# Antibody recognition of a loop surface on THAP domain-containing protein 1

A phenylalanine, set between a serine and a leucine, was the most distinctive residue of this site. It lay on a surface of loops in THAP domain-containing protein 1 from Pseudocrenilabrinae, and the binder was an antibody Fv. All structures, and all judgments of whether binding rose or fell, were computed rather than measured.

Target sequence, possibly a single domain: MDRTCCVVGCNVRSHDREGKKLDNGLSFHRFPSWRQREGSHVSDSTKQRRQAWIAAVRRADIEFSAIPSFLLVCSRHFLSGEF

Starting antibody: VH: QVQLQESGPGLVQPSQSLSITCTVSGFSITNKFIHWVRQSPGKGLEWLGVIGSGGYIGYNAAFISRLSISKDNSKSQVFFKMNSLQTNDTAIYFCVRISYGYDAIDYWGQGTLVTVSA VL: DVLMTQTPLSLPVSLGDQASISCRSSQTLLDFDGSNDLEWYLQKPGQSPKLLIYKASNRASGVPDRFSGSGSGTDFTLKISRVEAADLGVYYCFQSLVLPFTFGGGTKLEIK

Predicted structure:
Amino acid sequence: MDRTCCVVGCNVRSHDREGKKLDNGLSFHRFPSWRQREGSHVSDSTKQRRQAWIAAVRRADIEFSAIPSFLLVCSRHFLSGEF
Amino acid sequence: QVQLQESGPGLVQPSQSLSITCTVSGFSITNKFIHWVRQSPGKGLEWLGVIGSGGYIGYNAAFISRLSISKDNSKSQVFFKMNSLQTNDTAIYFCVRISYGYDAIDYWGQGTLVTVSA
Amino acid sequence: DVLMTQTPLSLPVSLGDQASISCRSSQTLLDFDGSNDLEWYLQKPGQSPKLLIYKASNRASGVPDRFSGSGSGTDFTLKISRVEAADLGVYYCFQSLVLPFTFGGGTKLEIK
């Protein structure tokens, strides 16, 4: 399955044009969910993390309540703690 | 009124390339995801790929070696190109839009029939 | 890839009957928000598919309430309480959780 990083300006992929999996050590992750029913501490923390991801990817076609399930962020963006 | 309309060659010989243009009206494609789907007798409905803003492109792995999707936001056009066609690529090809806020296809183009025949 | 299996392949009915169509996925379609990323489409002869149900159970705009979707996880059902002539055609389930998006093989609803 070919995967594409949705961070604007990144667009790193999991496969090359010939369909071969790239051996780049990257993993691809979905946007974190907002977990509202596990107490206010969890709700605030997970909301804040989801908002941070939205800000970091800089996409004009998403918002907090409207993120397509197929959008992924590659693990290269986790090195600085930005995510 | 939202419309997507595909324009393709109709008949293609084996080993040749297919080019289809999806012309969109009633919304801007700049900040929308446009997907491609085909329907064939042998495999039914198959998702082929997606293009979005910011250079985002996703392909079905079965087609990645021969498929290219691009767009021109100012012309409201999305382009589909597939190389090395074979007879089992005979299908109706659709461009489609995913609904804002959820992942359902809310608008389908009318489809363009592509027949691959020697 | 998520395999989508529809049954039956053909469903002959009389007008006014109830119809029931099953769709099973090879993995759960339950999303993080508790919804299921499963859609139903109707394709009438000579037309493009049209959305009937999204998120397993929500009717799209203009879809009569005699259409209902249910199920969760891997098992989903579309029911039509009173079949009308306008309901004839091929019904497809569709998963929109992960790429590649995948469709069921279709169920043809036709007159006995």

Numbering ran sequentially along each chain, not by an antibody convention. Initially, target Phe70 was surrounded by heavy-chain Phe33, His35 and Tyr56 and light-chain Leu99 and Phe101. Each variant was compared with the current lead, at first the starting antibody.

## Variant 1

The heavy-chain p.Phe33Met and p.Asp103Tyr swaps were predicted to hurt binding severely. Phe33 had rested against target Arg59, Asp61, Pro68, Phe70 and Leu71, while Asp103 hydrogen-bonded to target Ser69. No reliable pose emerged, and losing either the flat ring or the carboxylate could have been responsible.

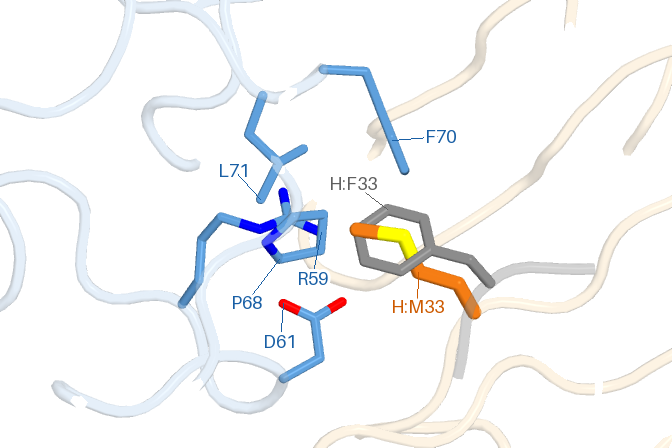
Heavy-chain p.Phe33Met beside target Arg59, Asp61, Pro68, Phe70 and Leu71, with the old side chain gray, the new one orange and target residues blue. Dashes in these pictures mark polar contacts in a single prediction; the text counts only contacts that most of the models share.

## Variant 2

Heavy-chain p.Ser53Arg with light-chain p.Asp31Pro was worth a look, because it sharply impaired predicted binding. Ser53 had hydrogen-bonded to target Arg59 and Asp61, and light-chain Asp31 had formed a salt bridge with target Arg30. The variant could not be placed confidently, plausibly because it put a bulky cation beside one arginine and removed the counter-charge of another.

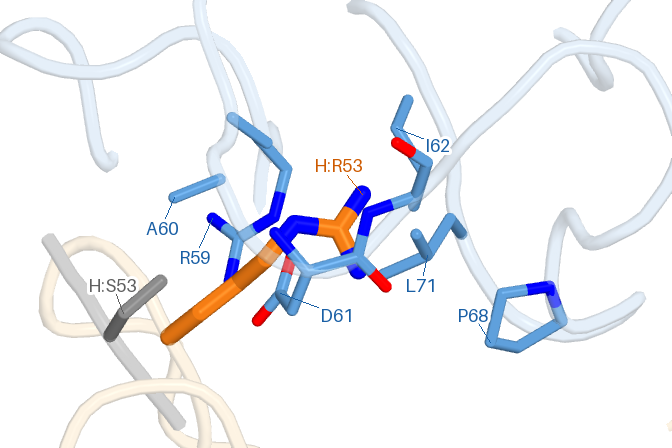
Heavy-chain p.Ser53Arg, laid onto the earlier pose, near target Arg59 and Asp61.

## Variant 3

Taken together, heavy-chain p.Phe33Tyr and p.Tyr100Asp appeared in the model to disfavor binding strongly. Tyr100 had only grazed target Asp61 and Ala66. With no dependable pose, two explanations remained open: a hydroxyl crowding the Phe33 patch, or a new carboxylate repelled by target Asp61.

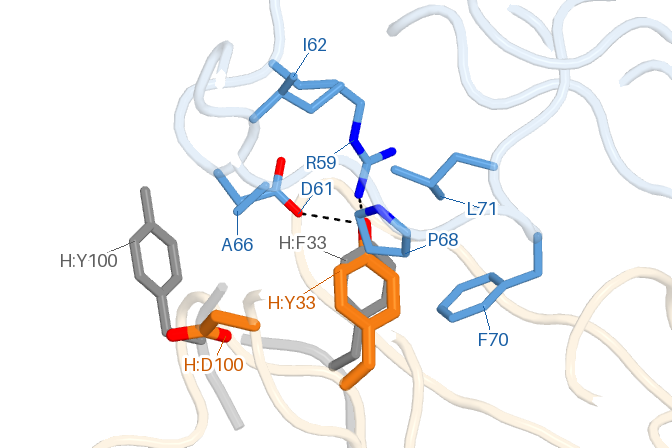
Heavy-chain p.Phe33Tyr and p.Tyr100Asp with target Arg59, Asp61, Ala66 and Phe70.

## Variant 4

The heavy-chain p.Asn31Ser and p.Gly101Ser swaps were expected to hurt binding greatly. Asn31 had leaned on target Ala60 and Asp61, and Gly101 had brushed target Ser65 and Ala66. Such modest contacts hardly explained why the pose became uncertain, although CDR-H3 may have needed glycine's backbone freedom.

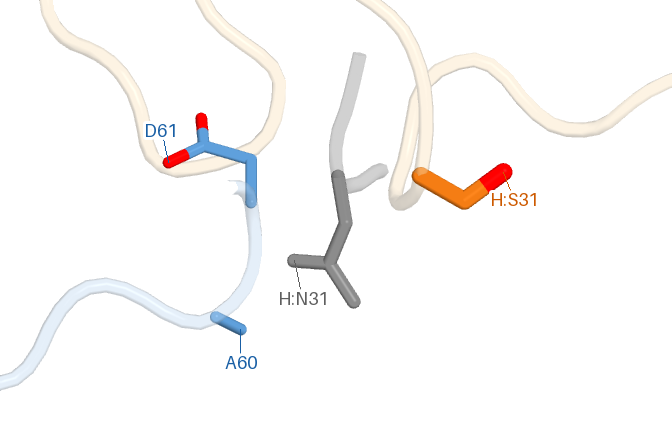
Heavy-chain p.Asn31Ser, laid onto the earlier pose, beside target Ala60 and Asp61.

## Variant 5

Heavy-chain p.Tyr56Val with light-chain p.Leu97Asp merited attention, as it impaired predicted binding. Tyr56 had spanned target Thr4, Cys6, Phe70 and Leu71, a reach that valine probably could not match. Leu97 had bonded to target Ser69 through its backbone. No convincing pose was found, and the current lead stood.

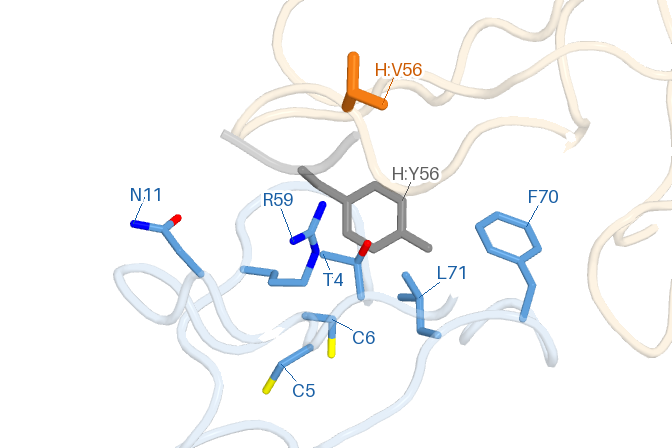
Heavy-chain p.Tyr56Val among target Thr4, Cys6, Phe70 and Leu71.

## Variant 6

As a pair, heavy-chain p.Ile57Val and light-chain p.Leu99Asp appeared to disfavor modelled binding heavily, and the pose was unresolved. Ile57 had bonded to target Thr4 and Arg13 through backbone atoms, which valine also offers. Leu99 had lain against target Phe70, so a charge at that nonpolar contact was the likelier liability.

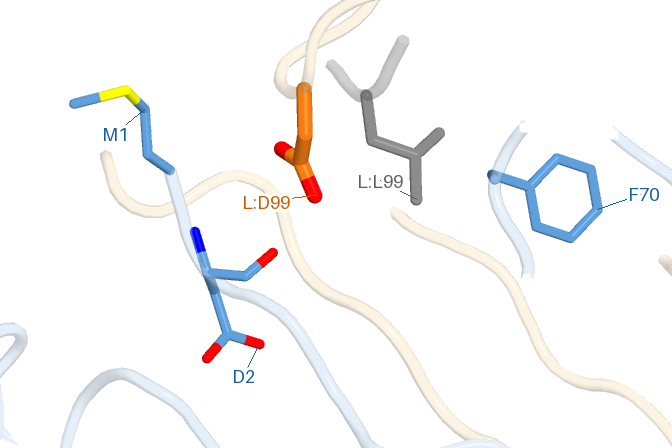
Light-chain p.Leu99Asp near target Met1, Asp2 and Phe70.

## Variant 7

The heavy-chain p.Ala104Glu and light-chain p.Leu97Asp swaps were predicted to help binding, and both entered the current lead. Asp97 exchanged leucine's backbone bond to target Ser69 for a salt bridge with target Arg30. Heavy-chain position 104 made no steady contact before or after.

The surroundings shifted too. Heavy-chain Tyr100 settled against target Pro68 and Phe70, light-chain Asp37 replaced heavy-chain Asp103 as a partner of target Ser69, and light-chain Phe32 left target Arg30. The salt bridge was an attractive explanation, though Glu104 may have contributed indirectly. In hindsight, Val56 became the stronger suspect in variant 5.

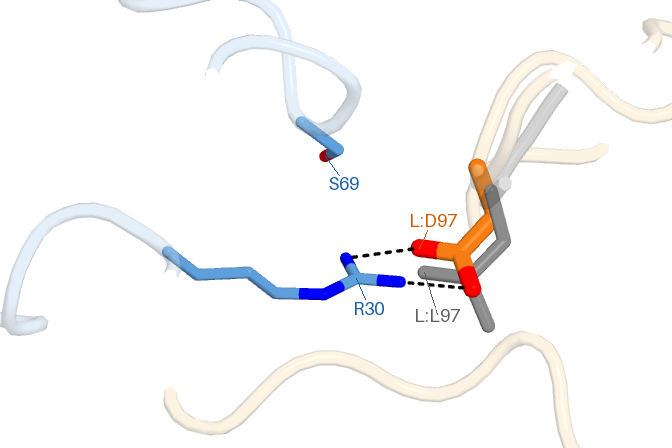
Light-chain p.Leu97Asp with target Arg30 and Ser69.

## Variant 8

Heavy-chain p.Gly52Ala with p.Tyr56Leu deserved a look, because it greatly weakened computed binding. Gly52 had just reached target Arg59, perhaps leaving little room for a methyl group. Leucine kept hydrophobic character at position 56 but lacked the broad ring that had covered target Phe70 and its neighbours. No trustworthy pose resulted.

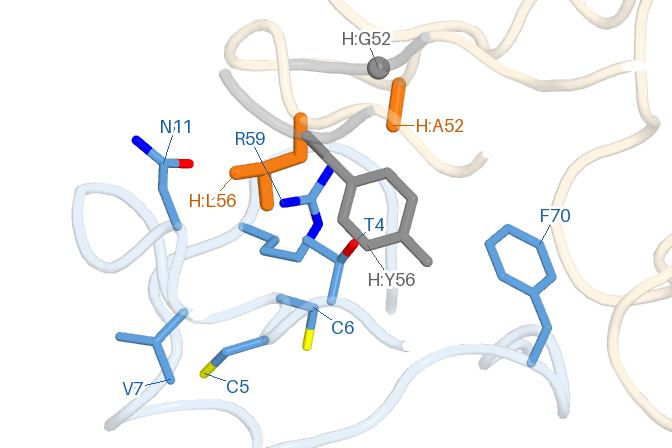
Heavy-chain p.Tyr56Leu and p.Gly52Ala, laid onto the earlier pose, near target Thr4, Cys6, Arg59 and Phe70.

## Variant 9

Taken together, heavy-chain p.His35Asn and light-chain p.Phe32Ser appeared in the model to favor binding, and both joined the current lead. His35 had by then lost steady contact with the target, and Asn35 made none. Light-chain Phe32 had pressed against target Ser33, which the smaller serine merely skimmed. These contacts did not explain the gain.

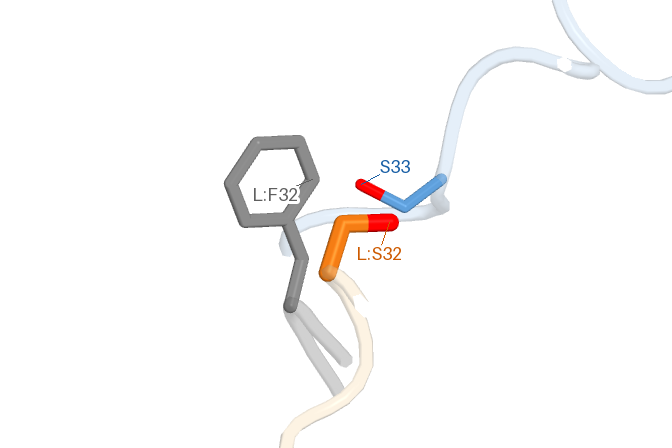
Light-chain p.Phe32Ser beside target Ser33.

## Variant 10

The heavy-chain p.Ile29Tyr and p.Gly55Glu swaps were predicted to hurt binding. Neither residue at position 29 held a steady target contact, and Glu55 lost glycine's faint touch on target Asn11. So small a difference left the decline unexplained, unless the larger side chains had disturbed their loops.

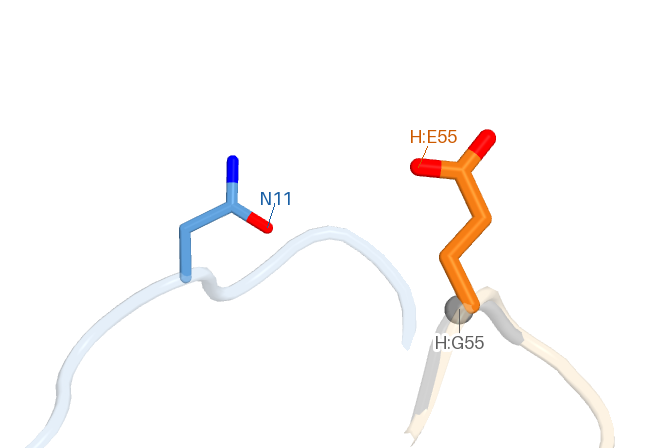
Heavy-chain p.Gly55Glu near target Asn11.

## Variant 11

Heavy-chain p.Tyr56Met with light-chain p.Leu99Arg was of interest, because it badly impaired predicted binding. Both original residues had flanked target Phe70, and no firm pose survived their replacement. Flexible methionine may have been a poor substitute for a ring, and arginine brought charge to a nonpolar contact.

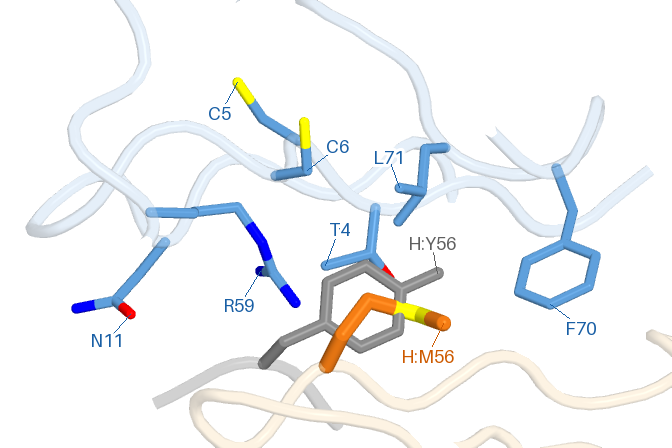
Heavy-chain p.Tyr56Met among target Thr4, Cys6, Phe70 and Leu71.

## Variant 12

In combination, heavy-chain p.Tyr56Ser and light-chain p.Asp31Tyr appeared to disfavor computed binding strongly. Serine kept a hydroxyl but gave up the ring that had lain on target Phe70. Light-chain Asp31, by now hydrogen-bonded to target Ser69, became much bulkier. Either swap might have accounted for the indeterminate pose.

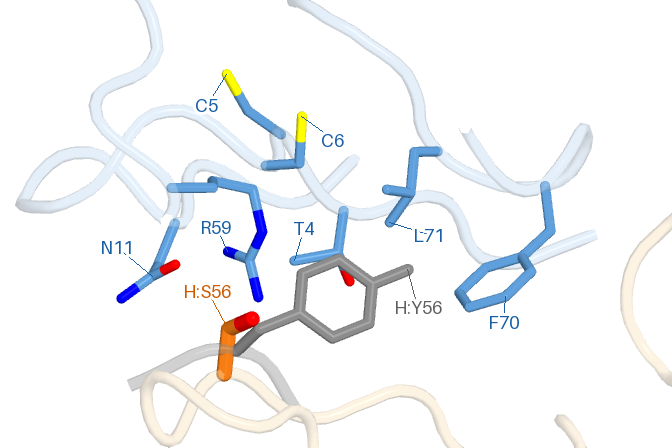
Heavy-chain p.Tyr56Ser, laid onto the earlier pose, near target Thr4, Cys6, Phe70 and Leu71.

## Variant 13

The heavy-chain p.Tyr100Phe and light-chain p.Ser32Phe swaps were expected to hurt binding severely. The antibody adopted a different pose. Heavy-chain position 100 left target Pro68 and Phe70 for Trp34, Phe64 and Ser65, with a backbone bond to Gln36. Light-chain position 32 moved from target Ser33 to His29, Trp53 and Phe78. Because earlier leads had carried Phe32 at the original site, suspicion fell on the lost hydroxyl or on the combination.

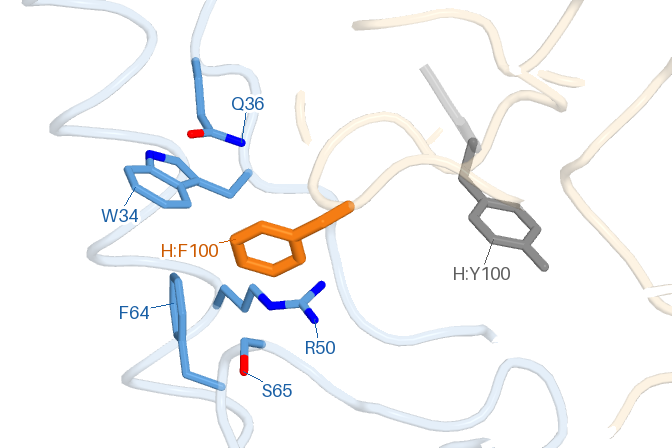
Heavy-chain p.Tyr100Phe, with the old binder laid onto the new pose, near target Trp34, Gln36, Phe64 and Ser65.

## Variant 14

Heavy-chain p.Phe33Leu with light-chain p.Leu99Ile was worth examining, because it sharply reduced predicted binding. Both positions had touched target Phe70, and both stayed hydrophobic, yet the pose became unreliable. Side-chain shape apparently mattered at one or both.

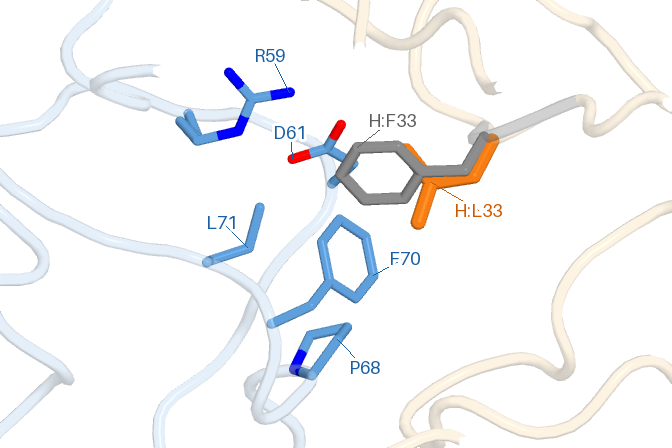
Heavy-chain p.Phe33Leu, laid onto the earlier pose, beside target Arg59, Asp61, Phe70 and Leu71.

## Variant 15

Taken together, light-chain p.Asp97Gln and p.Leu99Val appeared in the model to disfavor binding heavily. Val99 still touched target Phe70, but neutral Gln97 traded the salt bridge with target Arg30 for a backbone bond to Ser69. Heavy-chain Tyr100, heavy-chain Tyr102 and light-chain Asp31 lost contacts with target Pro68, Ile67 and Ser69, respectively. New packing by heavy-chain Asn31, Phe33 and Val50 evidently did not compensate.

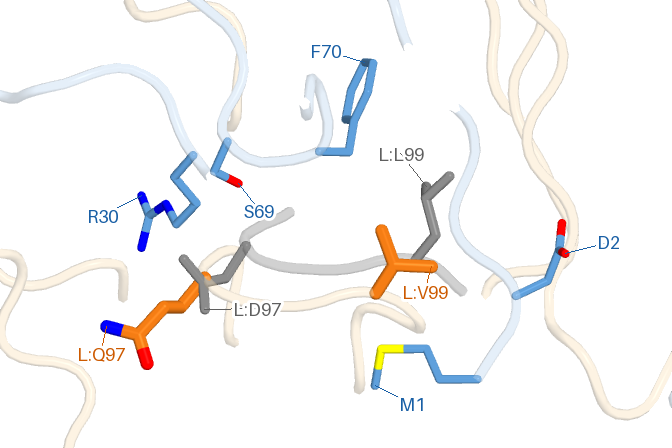
Light-chain p.Asp97Gln and p.Leu99Val with target Arg30, Ser69 and Phe70.

## Variant 16

The heavy-chain p.Tyr56Lys and p.Tyr102His swaps were predicted to hurt binding greatly. Tyr102 had lain along target Ala66, Ile67 and Pro68 and hydrogen-bonded to the Ile67 backbone, which shorter histidine might not have reached. Lysine, like every other replacement of Tyr56, removed the ring, and again no secure pose was obtained.

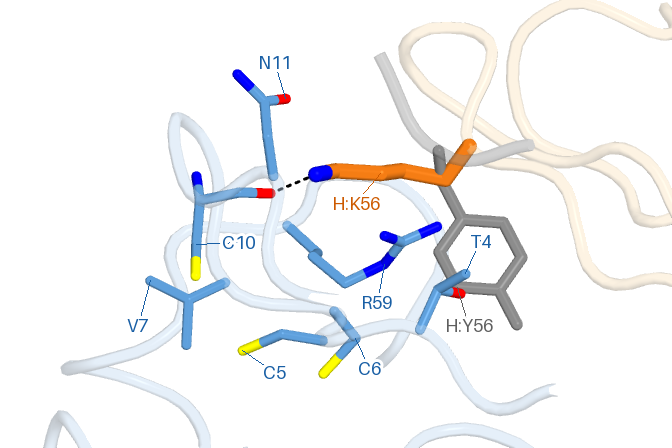
Heavy-chain p.Tyr56Lys near target Thr4, Cys6, Asn11 and Arg59.

## Variant 17

Heavy-chain p.Gly54Asn with light-chain p.Asp97Phe warranted a look, because it impaired modelled binding. Asn54 touched target Val8 in place of glycine's backbone bond to target Asn11. Phe97 lay against target Arg30 and bonded to it through the backbone, but offered no counter-charge. As in variant 15, losing the salt bridge accompanied a decline, though a second swap clouded the cause.

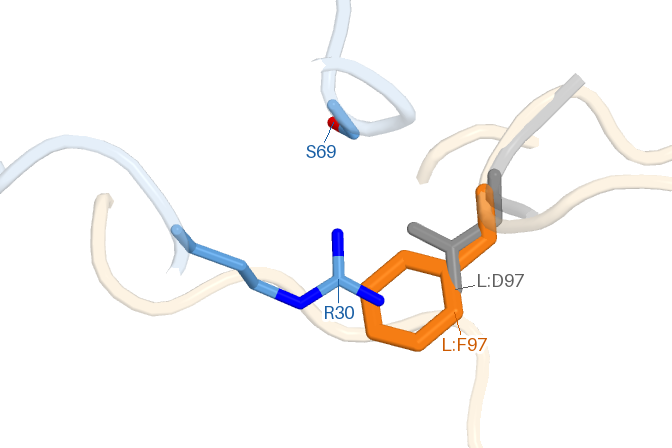
Light-chain p.Asp97Phe with target Arg30 and Ser69.

## What the target wanted

Variant 9 was the best design overall, carrying heavy-chain p.His35Asn and p.Ala104Glu and light-chain p.Phe32Ser and p.Leu97Asp. Its predicted binding was far better than that of the starting antibody, and its interface was modelled with moderate confidence.

Final antibody: VH: QVQLQESGPGLVQPSQSLSITCTVSGFSITNKFINWVRQSPGKGLEWLGVIGSGGYIGYNAAFISRLSISKDNSKSQVFFKMNSLQTNDTAIYFCVRISYGYDEIDYWGQGTLVTVSA VL: DVLMTQTPLSLPVSLGDQASISCRSSQTLLDSDGSNDLEWYLQKPGQSPKLLIYKASNRASGVPDRFSGSGSGTDFTLKISRVEAADLGVYYCFQSDVLPFTFGGGTKLEIK

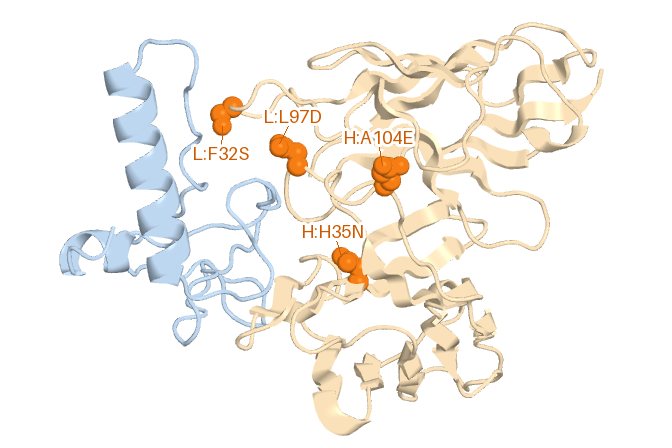
The final complex, with the target pale blue, the binder pale orange and side chains that differ from the start as orange spheres.

Because swaps always came in pairs, each positional preference was an inference. The predictions favored a close-fitting enclosure for target Phe70, built from heavy-chain Phe33, Tyr56 and Tyr100 and light-chain Leu99 and Phe101, with heavy-chain Tyr102 along the adjoining loop.

Around that core, they favored light-chain carboxylates: Asp97 facing target Arg30, and Asp31 and Asp37 facing target Ser69. Small heavy-chain Ser53 suited target Arg59 and Asp61, while the backbones of heavy-chain Gly54 and Ile57 held target Asn11, Thr4 and Arg13.

The predictions argued against replacing heavy-chain Phe33 or the contacting tyrosines, adding side chains to the glycines of CDR-H2 and CDR-H3, neutralizing light-chain Asp97, and either charging or reshaping light-chain Leu99.